Client: The target is a DUF6455 family protein from Celeribacter sp.

Target sequence: MPMSVNPTFRGHSMLLSEMAETLGVDLAGAVRRGDIAPLDLVNRVYRCQSCSSPDICSKFIAAHKQTGARLAPCYCRNKEALEQMARVEATPSTRARSDKR

Starting antibody Fv: VH: QVQLVQSGAEVKKPGSSVKVSCKASGGSIGDYALSWVRQAPGQGLEWMGGIIPFFGVANYAQKFQGRVTITADESTSTAYMELSSLRSEDTAVYYCARPGDDGYFYALDVWGKGTTVTVSS VL: QSVLTQPPSVSAAPGQKVTISCSGSSSNIGRNSVSWYQQLPGTAPKLLIYDNNKRPSGIPDRFSGSKSGTSATLGITGLQTGDEADYYCGTVDEEGNLPVVFGGGTKLTVL

Modelled complex:
């Protein structure tokens, strides 16, 4: 049996989560608050799996780790959804419980 | 090859709860979305709910909202489905299943062998 | 009743071809990929077809799938007695917020 490898789903779950955090979005928190449905989160991971640019995505995340970013890169298959979630997170009343995950 | 190993058969009384386990062998439970599907005798397949262990997020079919809780423990590579307030119509085989590595999460490629739960007075 | 409609049963002789239909709507088959599952008596379901027409490794090419509009079809050629099983279609149902909904199943009898 080969050792546990980073399956496409898990690897892209990590990339999606890290990209979301770069934009100021807590994905698990958004689901818990009801801002997005659990089905939509699954769909976002699978859209990320169709991305042809995972290496550039990792570099973008690393480059913005301390500063954050206002916009997702143009190649991100979740760009519009993540940016919409980031606008919601920026509203003070919707950020009151974002520290719970 | 990853396998999903489920806990053994259970006989339960109405009003009680059952907790079925599903352990990933040869991989991590956190590598995939995981679904629970049941099948009553002579009936079809019914999706109950699922979990994305990486995010700790569960989703349930409306029919089971309030009675089902799905959790995962990544340290033991085990997922759990707990169904409460059992009725005779909950008698079924309960399967855990997950997508294949190709990323089509709506296609359940790996299935446990099922756990028979019998609810009788 | 499932939102995906399958005939309750179909039958054909060994060596023949059979098709199994799965009818849905724009909120499921119309927008999403279809999968097909085979369930032999007393066993767990087995994935036969995913993404409308793709076969997992180990599934012979006499199993085929197609999708048109809000309907999907499983085709089985060169029918064998070992193909006698229940067959289910599955897809996302966006209206029901379900990542997987199954059809009611079709019992295939090989006469």
């Amino acid at each position: 049996m080969p050792m546990s490898v980073n399956p496409t789903f898990r690897g892209h779950s990590m990339l999606l989560s890290e990209m979301a955090e770069t934009l100021g979005v807590d994905l698990a928190g958004a689901v818990r608050r009801g801002d997005i449905a659990p089905l939509d989160l699954v769909n976002r991971v699978y859209r990320c799996q169709s991305c042809s640019s995972p290496d550039i995505c990792s570099k973008f995340i690393a480059a913005h780790k301390q500063t954050g970013a206002r916009l997702a890169p143009c190649y991100c298959r979740n760009k519009e959804a993540l940016e919409q979630m980031a606008r919601v997170e920026a509203t003070p009343s919707t950020r009151a419980r974002s520290d719970k995950r | 090859q990853v396998q999903l190993v489920q806990s053994g058969a259970e006989v339960k009384k109405p009003g009680s709860s059952v907790k079925v386990s599903c352990k990933a062998s040869g991989g991590s439970i956190g590598d995939y979305a995981l679904s629970w599907v049941r099948q009553a005798p002579g009936q079809g397949l019914e999706w109950m709910g699922g979990i994305i262990p990486f995010f700790g997020v569960a989703n349930y079919a409306q029919k089971f909202q309030g009675r089902v809780t799905i959790t995962a423990d990544e340290s033991t590579s085990t997922a759990y489905m707990e169904l409460s307030s059992l009725r005779s119509e909950d008698t079924a085989v309960y399967y855990c299943a997950r997508p294949g590595d190709d990323g089509y999460f709506y296609a359940l490629d790996v299935w446990g062998k099922g756990t028979t739960v019998t609810v009788s007075s | 009743q499932s939102v995906l409609t399958q005939p309750p049963s179909v039958s054909a002789a060994p060596g023949q071809k059979v098709t199994i239909s799965c009818s849905g709507s724009s909120s499921n088959i119309g927008r999403n990929s279809v999968s097909w599952y085979q369930q032999l008596p007393g066993t767990a379901p087995k994935l036969l077809i995913y993404d409308n027409n793709k076969r997992p490794s180990g599934i012979p090419d006499r199993f085929s799938g197609s999708k048109s509009g809000t309907s999907a079809t499983l085709g089985i050629t060169g029918l064998q007695t070992g193909d006698e099983a229940d067959y289910y279609c599955g897809t996302v149902d966006e209206e029901g917020n379900l990542p997987v909904v199954f059809g009611g199943g079709t019992k295939l009898t090989v006469l």

Consultant: All structures and outcomes here are computed, with each change judged from a predicted interface rather than measured.

Client: Numbering each chain sequentially, what does VL p.Asn97Asp do in the first round?

Consultant: The predicted effect is negative. VL Asn97, in CDR-L3, only grazes target Ala37 and Leu39, and with aspartate the complex has no reliable predicted arrangement. A charge may be unwelcome beside these nonpolar residues. The starting design stays.

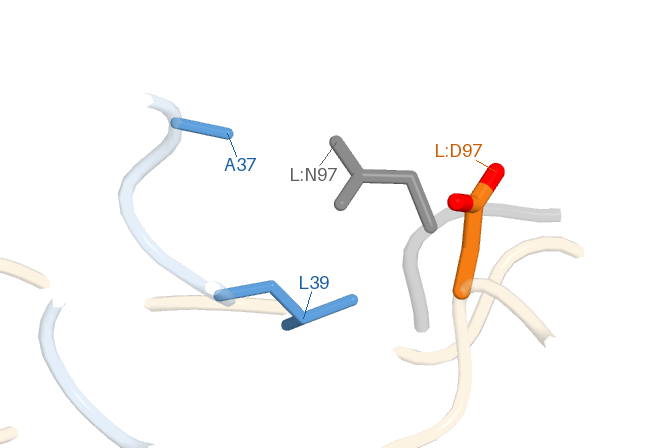
VL p.Asn97Asp near target Ala37 and Leu39, with the old side chain gray, the new one orange and target residues blue. In every panel, a dashed line is a polar contact in that particular model; a bond that most other predictions lack is treated as absent in the text.

Client: And next door, VL p.Leu98Ala?

Consultant: This is also negative in the prediction. VL Leu98 just brushes target Leu39, and trimming it leaves the docking uncertain. So faint a contact explains little, though leucine may help shape the loop. It stays.

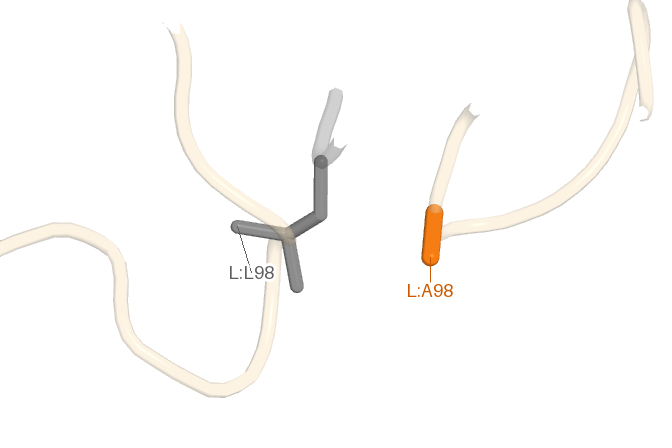
VL p.Leu98Ala, with no target residue close enough to be drawn.

Client: What about VH p.Tyr104Arg?

Consultant: The predicted effect is positive, making this the best design so far. Tyrosine and arginine at this CDR-H3 position both merely skim target Tyr46, so the contacts don't explain the gain.

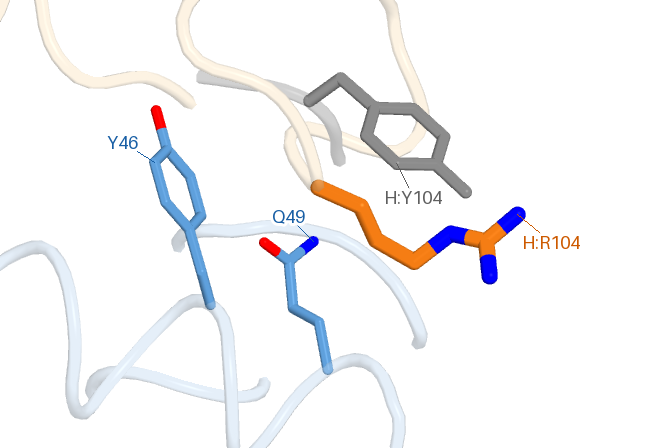
VH p.Tyr104Arg near target Tyr46 and Gln49.

Client: With that carried forward, how does VH p.Phe55Glu fare?

Consultant: It has a strongly negative predicted effect. VH Phe55, in CDR-H2, rests against target Ser13, Ser17, Leu27 and Leu41, whereas the glutamate version finds no dependable placement. Exchanging a ring for a charge beside those leucines probably forfeits hydrophobic packing. Phenylalanine stays.

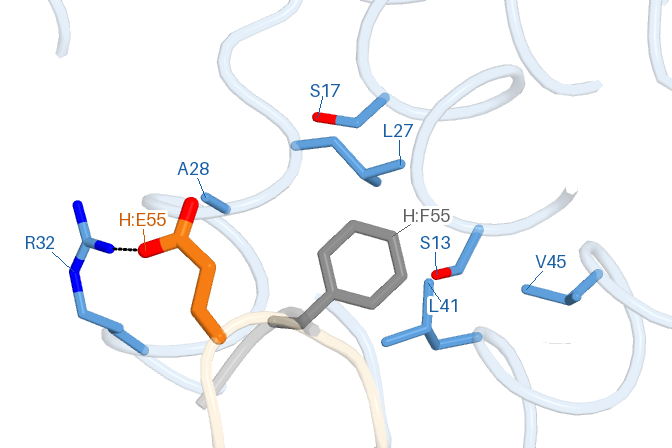
VH p.Phe55Glu among target residues including Ser13, Ser17, Leu27 and Leu41.

Client: What happens with VH p.Tyr106Phe?

Consultant: The prediction is negative, so tyrosine is kept. In the best design so far, VH Tyr106 in CDR-H3 lies against target Val42 and Tyr46 and hydrogen-bonds to Asn43. Phenylalanine lacks only the hydroxyl, yet holds no consistent contact. That polar tip may help seat the ring.

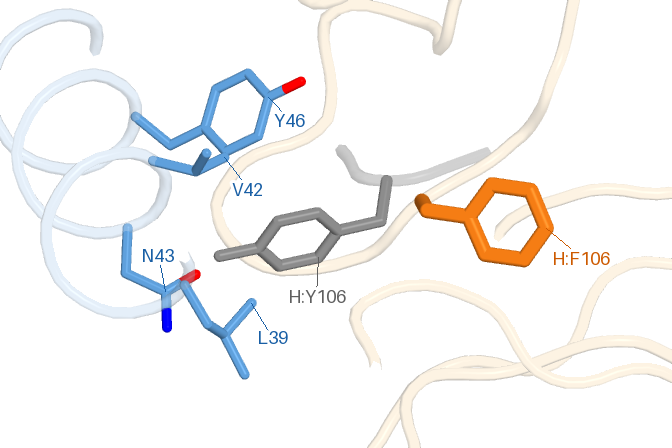
VH p.Tyr106Phe beside target Leu39, Val42, Asn43 and Tyr46.

Client: Back in CDR-L3, what does VL p.Asn97Arg give?

Consultant: A negative predicted effect, and it is dropped. Arginine grazes target Ala37 and Leu39 just as asparagine does. Neither charge helps here, and the unchanged contacts don't say why.

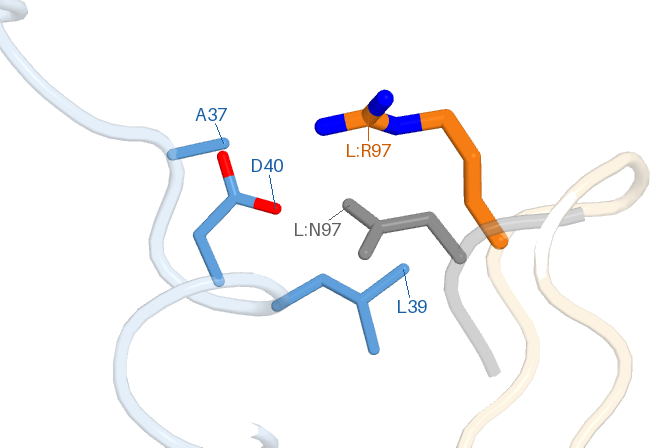
VL p.Asn97Arg near target Ala37, Leu39 and Asp40, with the old binder laid onto the new pose.

Client: And VL p.Asn97Tyr?

Consultant: Here the predicted effect is negative too. Tyrosine turns the light touch into real packing against target Leu39, but the antibody shifts on the target. Since acidic, basic and aromatic replacements all lose ground, I infer that asparagine suits the loop's local structure. It remains.

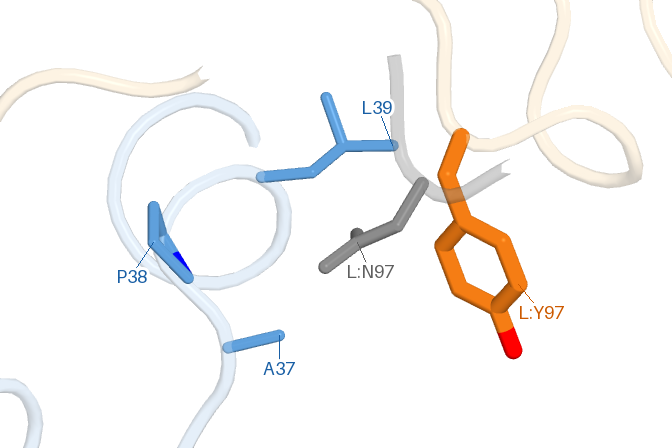
VL p.Asn97Tyr beside target Ala37, Pro38 and Leu39.

Client: How does the round with VH p.Phe105Arg go?

Consultant: Its predicted effect is strongly positive, and it joins VH Arg104 in the best design so far. Going into this round, VH Phe105 in CDR-H3 hardly reaches target Tyr46. Arginine lies against that residue and hydrogen-bonds to its backbone. A long side chain ending in hydrogen-bond donors can do both jobs, which plausibly explains the gain. Elsewhere, VH Ser28 gains a hydrogen bond to target Arg10, while VH Ala33 loses its packing with target Phe9.

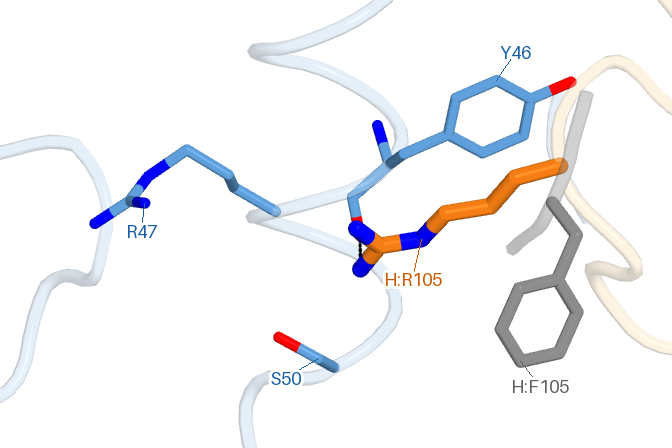
VH p.Phe105Arg beside target Tyr46, Arg47 and Ser50.

Client: What does VH p.Phe55His do on that background?

Consultant: The prediction is strongly negative, so phenylalanine stays. Histidine still presses against target Ser13 and Leu41, and it hydrogen-bonds to Ser17 and the Ser13 backbone. VH Ala33 also regains target Phe9. However, the contact with target Leu27 disappears. Together with glutamate, this suggests the site needs a large nonpolar surface that new hydrogen bonds cannot replace.

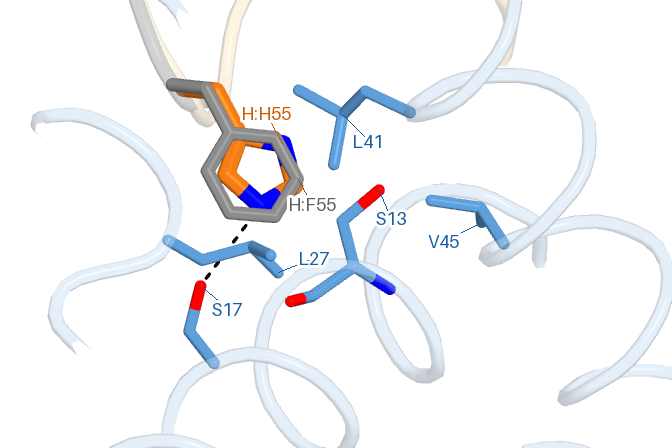
VH p.Phe55His among target Ser13, Ser17, Leu27, Leu41 and Val45.

Client: In the same loop, what about VH p.Ile52Asn?

Consultant: A large negative effect is predicted. VH Ile52 nestles among target Phe9, Leu41 and Val42, while asparagine keeps only Phe9. VH Arg105 also loses its hydrogen bond to the target Tyr46 backbone. A polar amide probably fills this oily patch poorly, and isoleucine is retained.

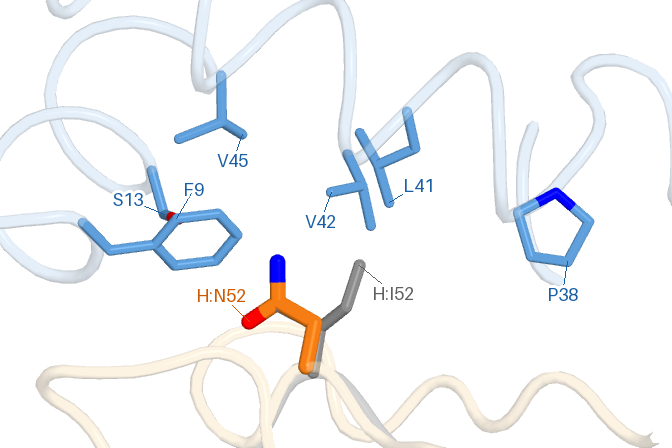
VH p.Ile52Asn among target residues including Phe9, Leu41 and Val42.

Client: And VH p.Asn59Ile?

Consultant: The predicted effect is essentially neutral. Either side chain at this CDR-H2 position sits against target Pro38. VH Asp101 picks up a hydrogen bond to target Gln49, and VL Pro99 settles against target Leu39, but with no net benefit. The best design so far keeps asparagine.

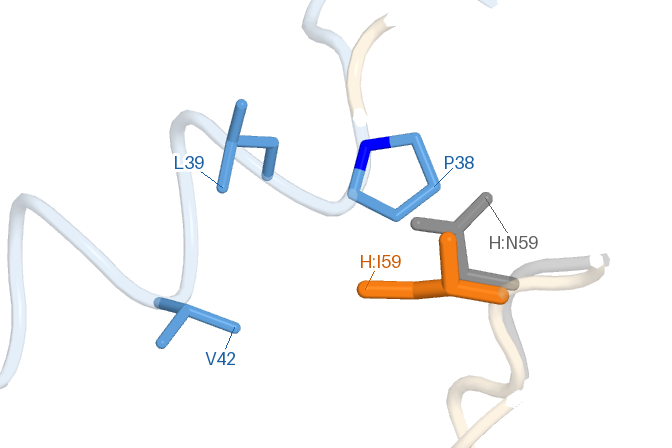
VH p.Asn59Ile near target Pro38, Leu39 and Val42.

Client: What comes of VH p.Tyr106Ile?

Consultant: It is predicted to have a strongly negative effect. VH Tyr106 now spans target Leu39, Val42 and Tyr46, and hydrogen-bonds to Asn43, including its backbone. Isoleucine retains only the Tyr46 contact. Considering phenylalanine as well, the position seems to need both the reach of a ring and a hydroxyl. Tyrosine stays.

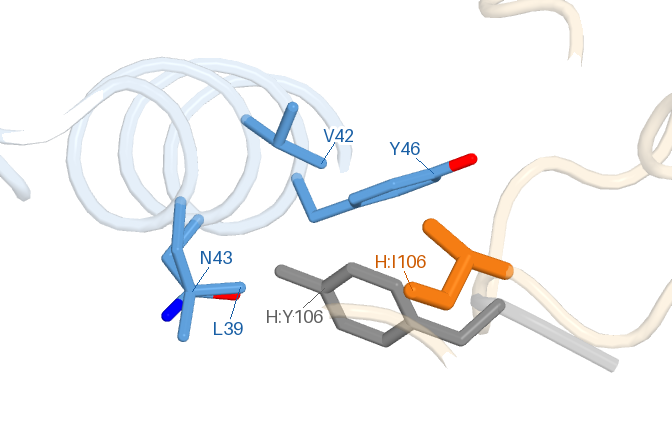
VH p.Tyr106Ile beside target Leu39, Val42, Asn43 and Tyr46.

Client: How about the pair VH p.Gly56Asp + p.Asn59Trp?

Consultant: Together their predicted effect is positive, and both enter the best design so far. In CDR-H2, VH position 56 has no lasting target contact as either glycine or aspartate. VH Trp59 lies against target Pro38, as asparagine does. Aromatic rings often stack well on proline, which could matter given that isoleucine is neutral, but neither change is tested alone, so neither can take the credit.

The gain comes despite some losses. VH Val57 leaves target Leu41, VL Val92 leaves target Leu39, and VH Tyr106 gives up a hydrogen bond to target Asn43. That bond alone may therefore not explain why tyrosine is preferred.

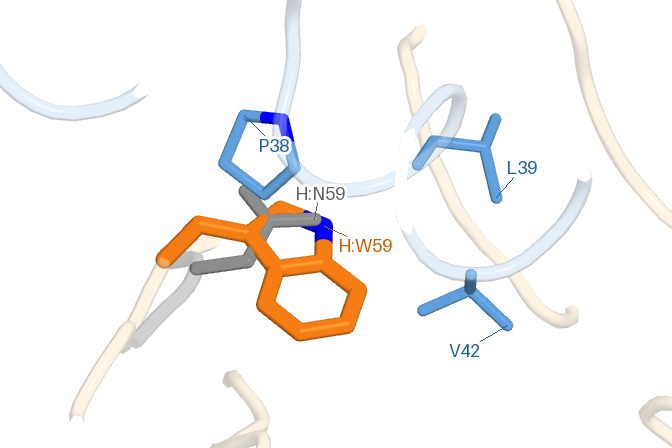
VH p.Asn59Trp near target Pro38, Leu39 and Val42.

Client: What about VH p.Arg105Leu + VL p.Pro99Phe?

Consultant: For this pair the predicted effect is negative, and neither is kept. VH Leu105 contacts target Phe9 and Tyr46, and its backbone hydrogen-bonds to Gln49, but arginine's bond to the Tyr46 backbone is gone. In CDR-L3, VL Pro99 brushes target Leu39, whereas phenylalanine makes no stable contact.

The antibody also shifts. VH Ala33, Ile52 and Phe54 gain packing with target Phe9, Val45 and Arg10, respectively, while VH Ser28, Ile52 and Phe55 lose their links to target Arg10, Leu41 and Leu27. Losing arginine's polar tip or proline's rigidity could be responsible, but the two cannot be separated.

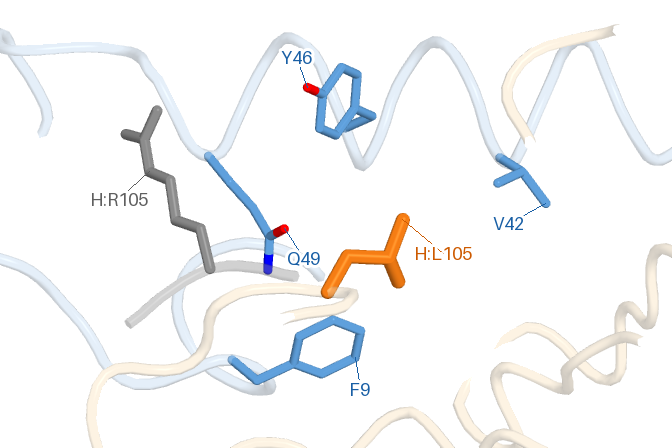
VH p.Arg105Leu among target Phe9, Val42, Tyr46 and Gln49, with the old binder laid onto the new pose.

Client: And VL p.Leu98Trp?

Consultant: The predicted effect is strongly negative, so leucine stays. Tryptophan, like leucine, only skims target Leu39. VH Trp59 gains packing there, but VH Arg105 loses both its packing and its hydrogen bond with target Tyr46, and VH Tyr106 loses target Val42. The bulk may disturb neighboring CDR-H3. Since alanine also does worse, leucine's size seems to suit this position.

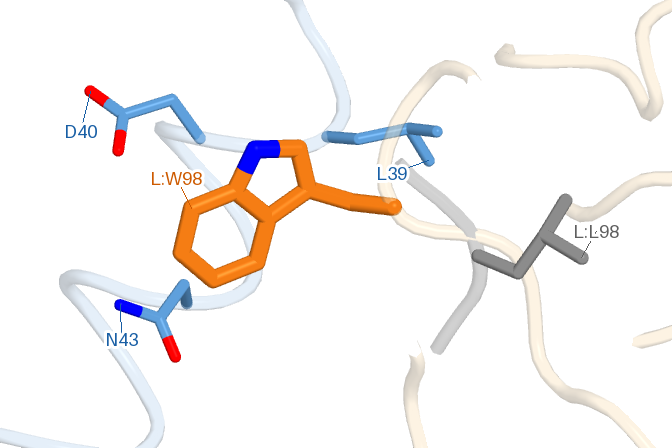
VL p.Leu98Trp near target Leu39, Asp40 and Asn43, with the old binder laid onto the new pose.

Client: Which design is best overall?

Consultant: The one carrying VH p.Gly56Asp + p.Asn59Trp + p.Tyr104Arg + p.Phe105Arg, with VL unchanged. Its predicted effect relative to the start is strongly positive, and its interface is modelled with confidence.

Final sequences: VH: QVQLVQSGAEVKKPGSSVKVSCKASGGSIGDYALSWVRQAPGQGLEWMGGIIPFFDVAWYAQKFQGRVTITADESTSTAYMELSSLRSEDTAVYYCARPGDDGRRYALDVWGKGTTVTVSS VL: QSVLTQPPSVSAAPGQKVTISCSGSSSNIGRNSVSWYQQLPGTAPKLLIYDNNKRPSGIPDRFSGSKSGTSATLGITGLQTGDEADYYCGTVDEEGNLPVVFGGGTKLTVL

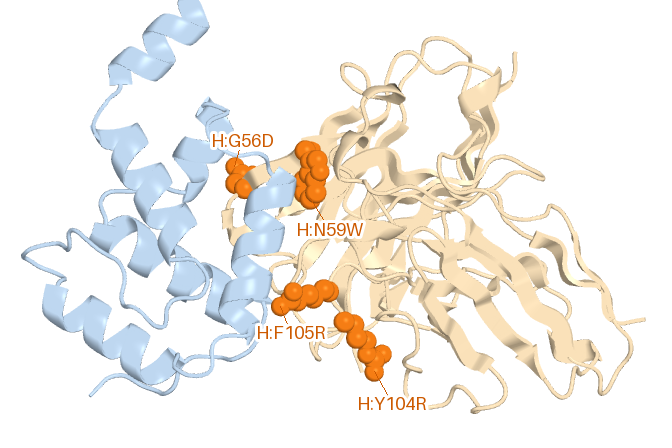
The whole final complex, with the target pale blue, the binder pale orange and side chains that differ from the start as orange spheres.

Client: So what does this target want from a binder?

Consultant: The predictions favor a VH-led interface on its helical surface. In CDR-H2, they favor nonpolar side chains: VH Ile52 against target Phe9, Leu41 and Val42, and VH Phe55 against target Ser13, Ser17, Leu27 and Leu41. In CDR-H3, they favor side chains that both pack and hydrogen-bond: VH Arg105 at target Tyr46, and VH Tyr106 across target Leu39, Val42 and Tyr46.

Around that core, VH Phe54 covers target Ser13 and Met14, and VH Val57 meets target Val31 and Pro38. Target Arg10 forms salt bridges with VH Asp31 and Glu74 and a hydrogen bond with VH Ser28. None of these binder positions is varied, so their preferences are untested. VH Arg104 is favored for unclear reasons, and VH Asp56 and Trp59, the latter on target Pro38, are supported only as a pair.

The predictions argue against polar replacements at VH 52 and 55, removing the hydroxyl or ring at VH 106, and altering VL Asn97 or Leu98, which matter despite their scant contact with the target.